# Side-chain preferences of a nanobody against a bacterial S23 ribosomal protein

The target was a bacterial protein annotated as S23 ribosomal protein. Its binding site was largely helical and brought together residues from the beginning, middle and end of the chain. The binder was a nanobody (VHH), whose three variable loops are CDR1, CDR2 and CDR3.

Target sequence: MRKFKELQIWQLGIEITKAIYKIAEKLPKEERFGIRSQMTRAAVSIPTNIAEGSSRQSDVDFRRFLEIALGSLYELETQLIVLKELSIIDNKELDPIFEIIEQESKMINRFMSKVKTFSNSPTPKPQHLTPKTQPK

Starting nanobody: QVQLQESGGGLVQPGGSLRLSCAASGSISGLYFMGWYRQAPGKQREPVAISFDFGITVYAEPVKGRFTISRDNAQNKVYLQMNSLKPEDTAVYYCWLETILSGEESWGQGTQVTVSS

Predicted complex (target, then binder):
């Protein structure tokens, strides 16, 4: 049984979603690109796909859903950069969100990397998976 | 700085079981992975099992179904239950920890597991 609500990547995805809904309420209702709807959908997709992946029996499926969550995270980041470049939302409001997105990206990527390393290799591939034993 | 202490290795007959333990101590801040690697004589160190968080685990194919990793986050410990042991499981087993955000790794000194009649 996977306790997805206790996963840090899920919890941070929820925090991102909450922050995005607050930003979305500040956008003009008549925004031509529909970015409000796109942003909230991308944000919700992050924790949703993490939860879906955690329910799967296979490690390959888990990694696939993490990839989808990461894609939604980058879509969202791009949308926030657009808001910043157009000066629609103050940088002071966006900077904390960009920081949380950076953390989420690092965590999802490391989860995916470890899933691949441990599930696909009976012998280590040449990378930092070889222990760094420094001669002391 | 994080220090890792393994225990539970030894000599066991084929088909037998062993349980490895690893305790992490020192300054542990933030989120981290814990797991096990092993190195047989003349071979490269290879992954065995990793515990991400709260029951999320991944196993290397040769040990799948025979080994079970578990983790006690309150005590910063990780365990490896090894069942149905085979001679090819003979190796030095290393406890490993990696901080998630920075990628900093810590390694134990290793514990010998020997599967022989």
């Amino acid at each position: 049984m996977r306790k997805f609500k206790e996963l840090q990547i899920w919890q941070l995805g929820i925090e991102i979603t909450k922050a995005i809904y607050k930003i979305a309420e500040k956008l003009p209702k008549e925004e031509r690109f529909g970015i409000r709807s796109q942003m909230t959908r991308a944000a919700v997709s992050i924790p949703t796909n993490i939860a879906e992946g955690s329910s799967r029996q296979s490690d390959v499926d888990f990694r696939r859903f993490l990839e989808i969550a990461l894609g939604s995270l980058y879509e969202l980041e791009t949308q926030l950069i657009v808001l910043k470049e157009l000066s629609i939302i103050d940088n002071k409001e966006l900077d904390p969100i960009f920081e949380i997105i950076e953390q989420e990206s690092k965590m999802i990527n490391r989860f995916m990397s470890k899933v691949k390393t441990f599930s696909n290799s009976p012998t280590p591939k040449p990378q930092h998976l070889t222990p760094k034993t420094q001669p002391k | 700085q994080v220090q890792l202490q393994e225990s539970g290795g030894g000599l066991v007959q084929p088909g037998g079981s062993l349980r490895l333990s690893c305790a992490a101590s020192g300054s542990i801040s933030g989120l981290y992975f814990m797991g096990w690697y092993r190195q047989a004589p003349g071979k490269q160190r290879e992954p065995v099992a990793i515990s991400f968080d709260f029951g999320i685990t991944v196993y290397a194919e040769p040990v799948k179904g025979r080994f079970t990793i578990s983790r006690d986050n309150a005590q910063n410990k990780v365990y490896l239950q090894m069942n149905s042991l085979k001679p090819e499981d003979t190796a030095v087993y290393y406890c490993w920890l990696e901080t998630i955000l920075s990628g900093e790794e810590s390694w134990g000194q290793g514990t010998q597991v020997t599967v022989s009649s």

All structures and binding effects were computed rather than measured. Residues are numbered sequentially along each chain, not by an antibody convention, and belong to the binder unless assigned to the target. Each variant was built on the running best and compared with it.

## 1. Ile50→Asn and Phe52→Leu

In CDR2, Ile50 lay against target Lys114 and Phe118, and Phe52 against target Phe62, Phe111, Lys114 and Val115. Predicted affinity fell with the two edits, and the starting design was retained. Asn50 kept only target Phe118, and Leu52 only target Phe111 and Lys114. Reduced hydrophobic packing probably outweighed a new hydrogen bond from Asp53 to the target backbone, although the edits were not separated here.

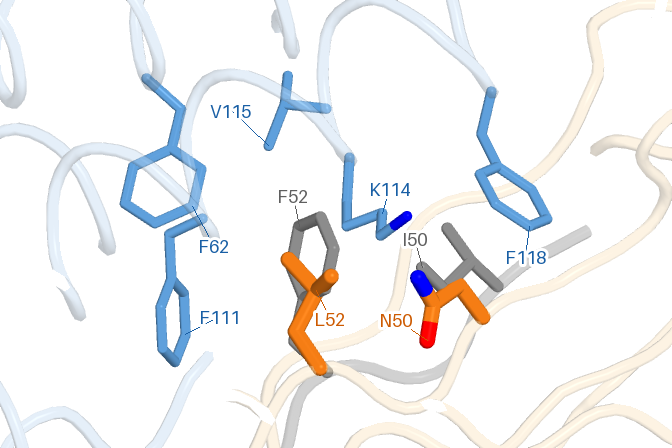
Ile50→Asn and Phe52→Leu near target Phe111, Lys114 and Phe118, with old side chains gray, new ones orange and target residues blue. Here and below, any dashes link polar atoms that lie close in one sampled model; only those that persist from model to model count as bonds in the text.

## 2. Leu31→Lys

Leu31, in CDR1, rested on target Gln8. With lysine in its place, the complex was predicted to be far more stable, and this variant became the running best. Lys31 only grazed that glutamine, but the pose shifted, bringing Phe54 onto target Leu7 and Phe62, and Ile56 onto target Asp59. The gain may have come from this repositioning, since the lysine's own contacts did not explain it.

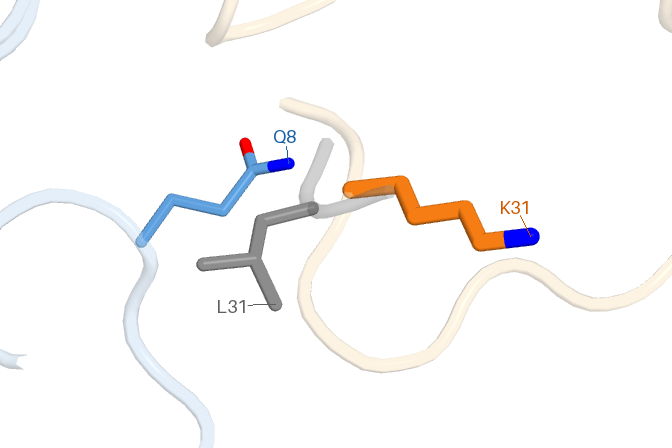
Leu31→Lys beside target Gln8, with the old binder superimposed on the new pose.

## 3. Phe54→Gln

The ring of Phe54, in CDR2, contacted target Leu7, Ser54, Phe62 and Phe111. For predicted binding, glutamine was about neutral, and it was not kept. Gln54 merely brushed target Lys3 and Glu6, while Ile56 gained packing on target Lys3 and Leu7, and the Gly30 backbone bonded to target Gln8. These adjustments may have offset the missing ring.

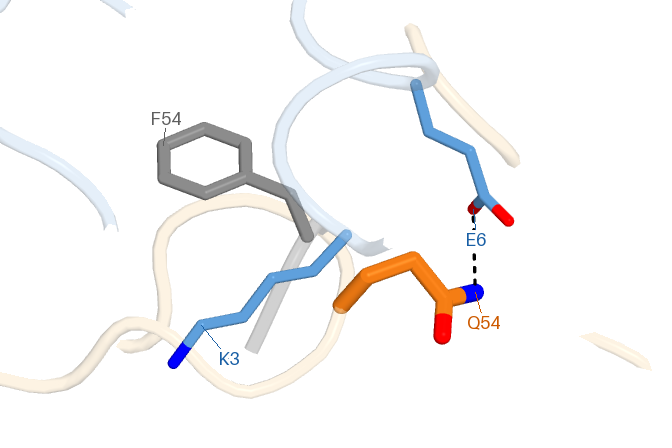
Phe54→Gln near target Lys3 and Glu6, with the old binder superimposed on the new pose.

## 4. Tyr59→Ile and Ser102→Thr

Tyr59, in CDR2, lightly touched target Phe118 and Ser119, and the backbone of Ser102, in CDR3, hydrogen-bonded to target Arg110. Computed affinity rose, and both edits were carried forward. Thr102 kept the bond, and Ile59 remained marginal. The pose shifted again, with Phe54 reaching target Lys3 and Ala60 losing its backbone bond to target Phe118. The contacts offered no clear explanation, and neither edit could be credited alone.

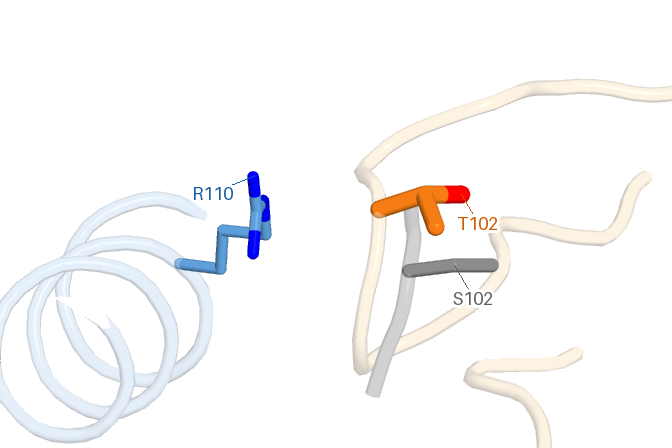
Ser102→Thr beside target Arg110.

## 5. Gly103→Met

Gly103, in CDR3, made only glancing contact with target Arg110. Given methionine here, the complex was expected to be far less stable, and the edit was dropped. Met103 packed against the arginine, but Thr102 lost its backbone bond to it. Glycine's small size or flexibility may have allowed the loop to form that bond.

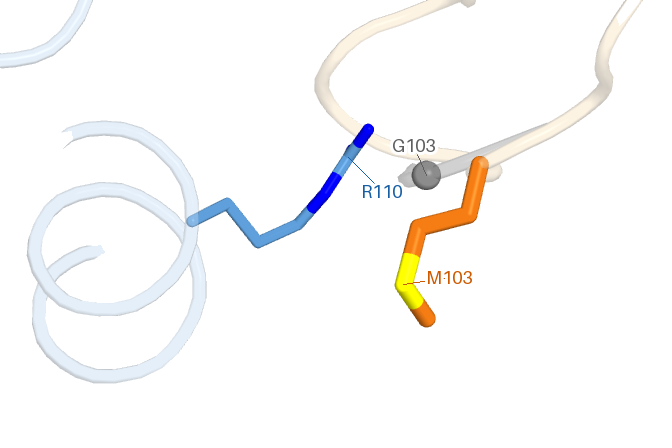
Gly103→Met beside target Arg110.

## 6. Glu98→Asp and Ile100→Leu

In CDR3, Glu98 formed a salt bridge with target Lys114, while Ile100 lay on target Met107 and Phe111 and bonded through its backbone to target Arg110. The pair was detrimental to predicted binding and was discarded. The salt bridge and backbone bond survived, but Leu100 exchanged target Phe111 for Gln8. Either poorer hydrophobic fit or aspartate's shorter reach could have been responsible.

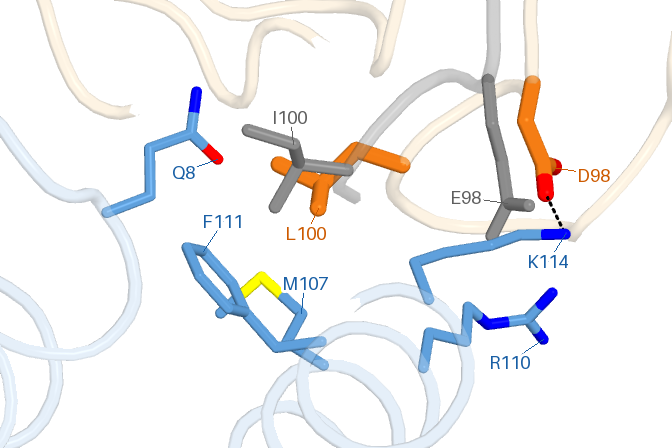
Glu98→Asp and Ile100→Leu among target Gln8, Met107, Arg110, Phe111 and Lys114.

## 7. Phe52→Leu

Phe52 still sat among target Phe62, Phe111, Lys114 and Val115. Predicted affinity stayed about level with leucine, and the running best was unchanged. Leu52 held both target phenylalanines, and Val58 took up target Val115, so a smaller hydrophobic residue seemed sufficient. This implicated Ile50→Asn in the first variant's loss, although the surrounding design had since changed.

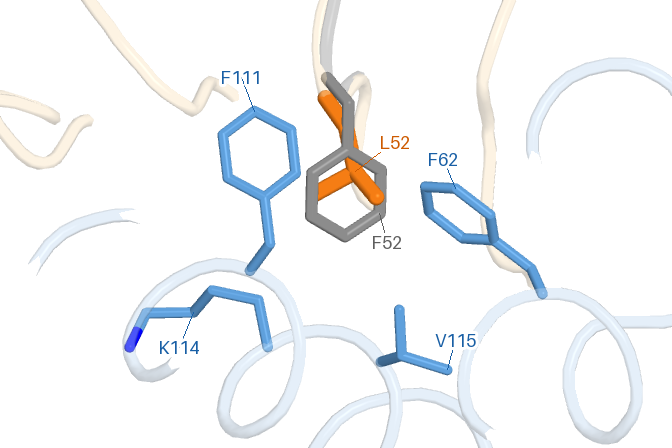
Phe52→Leu among target Phe62, Phe111, Lys114 and Val115.

## 8. Glu98→Trp

This edit replaced the acidic partner of target Lys114 with a large aromatic residue. The resulting complex was predicted to be much less stable, and Glu98 was retained. No reliable pose emerged, so new contacts could not be assigned. Loss of the salt bridge, added bulk or both were plausible causes.

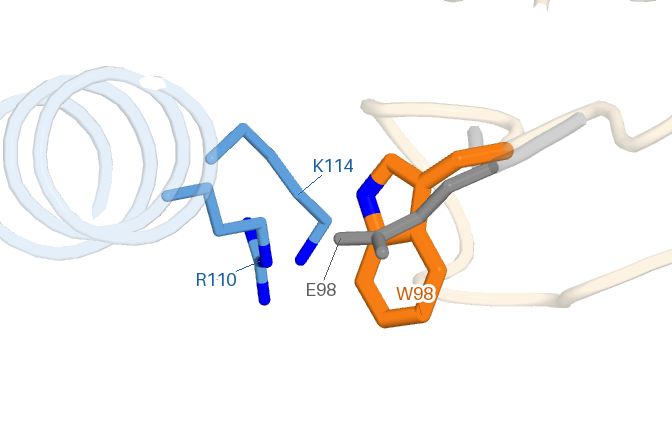
Glu98→Trp near target Arg110 and Lys114, with the variant superimposed on the earlier design's pose.

## 9. Val58→Tyr and Thr102→Ile

Val58, in CDR2, touched target Asp59, Phe118 and Ser119, and the Thr102 backbone bonded to target Arg110. As far as modelled binding went, the edits were detrimental, and neither was kept. Ile102 preserved the bond. Tyr58 reached target Phe62 and Val115 but left Ser119, while Ile56 lost target Phe62 and Phe54 lost target Lys3. The larger ring may have displaced its neighbours, though a cost from Ile102 remained possible.

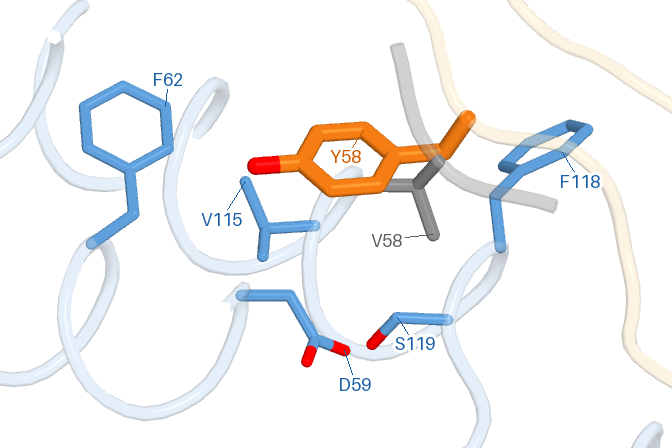
Val58→Tyr among target Asp59, Phe62, Val115, Phe118 and Ser119.

## 10. Phe33→Tyr, Ile56→Met and Thr57→Asp

Phe33, in CDR1, packed against target Arg110, Phe111 and Lys114. Ile56 met target Ser54 and Phe62, and Thr57 skimmed target Asp59. Predicted affinity went down, and the variant was set aside. Tyr33 retained only target Phe111, Met56 only target Phe62, and Asp57 had no persistent contact. The added hydroxyl may have fitted poorly at position 33, but its effect was not isolated.

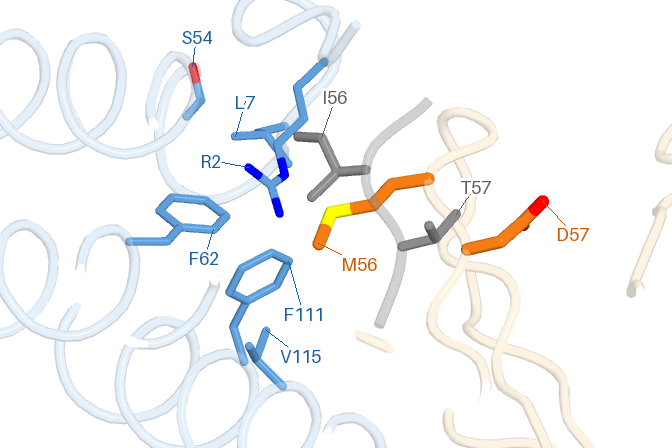
Ile56→Met and Thr57→Asp, with target residues including Leu7, Ser54 and Phe62.

## 11. Phe33→Leu and Phe52→Trp

Both phenylalanines leaned on target Phe111 and Lys114, among other residues. With the two replaced, the modelled complex was far less stable, and the edits were rejected. The binder could not be placed with confidence. Shrinking one side chain while enlarging the other may have spoiled their shared fit against the helix.

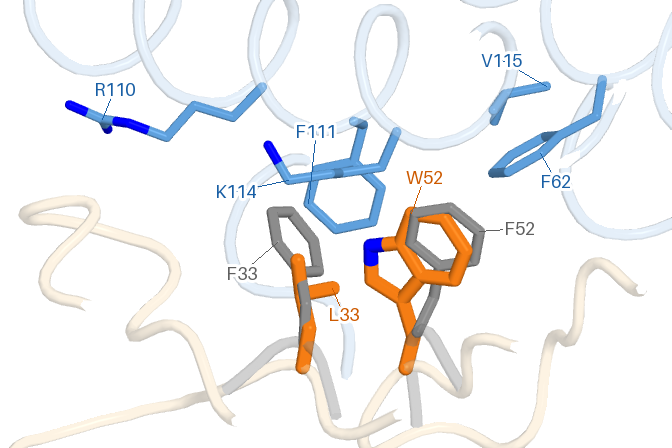
Phe33→Leu and Phe52→Trp near target Phe111 and Lys114, with the variant superimposed on the earlier design's pose.

## 12. Gly30→Asn, Phe54→Asn and Ile56→Met

The Gly30 backbone bonded to target Gln8, Phe54 lay on target Lys3, Glu6 and Leu7, and Ile56 on target Ser54 and Phe62. Together the edits were beneficial to predicted binding, giving a new running best. Asn30 made no lasting contact, while Asn54 and Met56 kept their predecessors' partners. Asn54 and Asp53 also gained hydrogen bonds to the target backbone at Lys3 and Gln8, respectively. These bonds may explain the gain, which could not be assigned to any one edit.

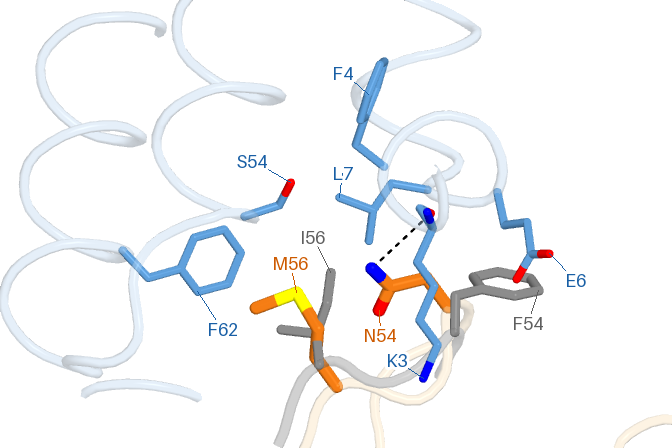
Phe54→Asn and Ile56→Met near target Lys3, Glu6, Leu7, Ser54 and Phe62.

## 13. Asn54→Gly, Glu98→Arg and Leu101→Gln

Asn54 bonded to target Lys3, Glu98 paired with target Lys114, and the Leu101 backbone bonded to target Gln103 and Arg110. Computed affinity dropped sharply, and the running best stood. No dependable pose was obtained. Arginine facing a positively charged patch was a likely source of repulsion, although the other edits may have contributed.

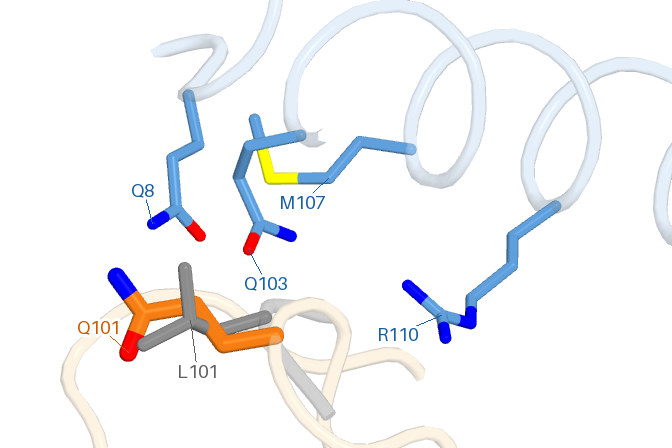
Leu101→Gln near target Gln103, Met107 and Arg110, with the variant superimposed on the earlier design's pose.

## 14. Met56→Asn

Met56 rested against target Ser54 and Phe62. With asparagine, the complex was expected to be about as stable as before, and methionine stayed. Asn56 hydrogen-bonded to target Lys3 and the backbone of target Ser54, apparently trading packing for polar contacts of similar value.

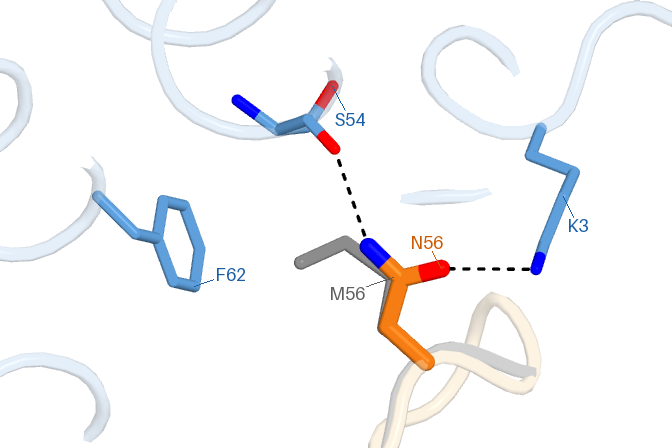
Met56→Asn beside target Lys3, Ser54 and Phe62.

## 15. Phe52→Tyr and Asp53→Gln

Phe52 contacted target Phe111, Lys114 and Val115, while Asp53 touched target Leu7 and bonded to the backbone of target Gln8. For predicted binding the pair was strongly detrimental, and it was not adopted. Tyr52 met target Phe62 and Phe111, and Gln53 scarcely reached target Glu6. The lost hydrogen bond and a hydroxyl in hydrophobic surroundings were both possible causes.

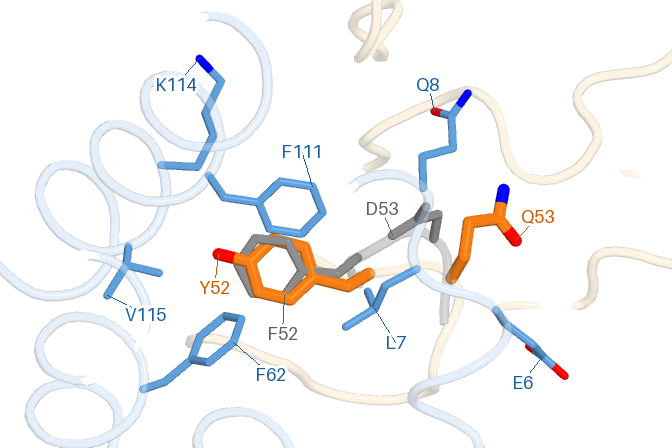
Phe52→Tyr and Asp53→Gln, with target residues including Glu6, Gln8, Phe62 and Phe111.

## The resulting design and the target's preferences

The best design overall was variant 12, predicted to bind far better than the starting nanobody. It carried Gly30→Asn, Leu31→Lys, Phe54→Asn, Ile56→Met, Tyr59→Ile and Ser102→Thr.

Final sequence: QVQLQESGGGLVQPGGSLRLSCAASGSISNKYFMGWYRQAPGKQREPVAISFDNGMTVIAEPVKGRFTISRDNAQNKVYLQMNSLKPEDTAVYYCWLETILTGEESWGQGTQVTVSS

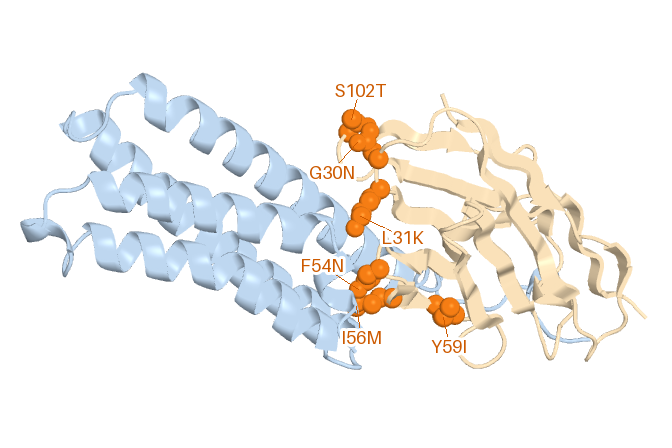
The final complex, with the target pale blue, the binder pale orange and side chains that differ from the start as orange spheres.

The predictions favored a hydrophobic core, with Phe33, Phe52 and Ile100 around target Phe111, and Tyr37, Pro47, Ile50, Val58 and Trp96 around target Phe118. Leucine was tolerated at position 52. Beside this core, they favored Glu98 opposite target Lys114, backbone hydrogen bonds from residues 100–102 to target Arg110, and glycine at 103.

Near the target's N-terminus, polar residues suited the modelled interface. Lys31, the only edit to improve predicted binding on its own, ultimately bonded to the backbone of target Glu6, while Asp53 and Asn54 engaged the backbone nearby. Position 56 accepted either methionine or asparagine.

The predictions argued most directly against tryptophan at 98 and methionine at 103. Less certainly, because the edits came in combinations, they disfavored a shorter or positive side chain at 98, polar groups at 33, 50 or 52, larger rings at 52 or 58, and replacement of Asp53.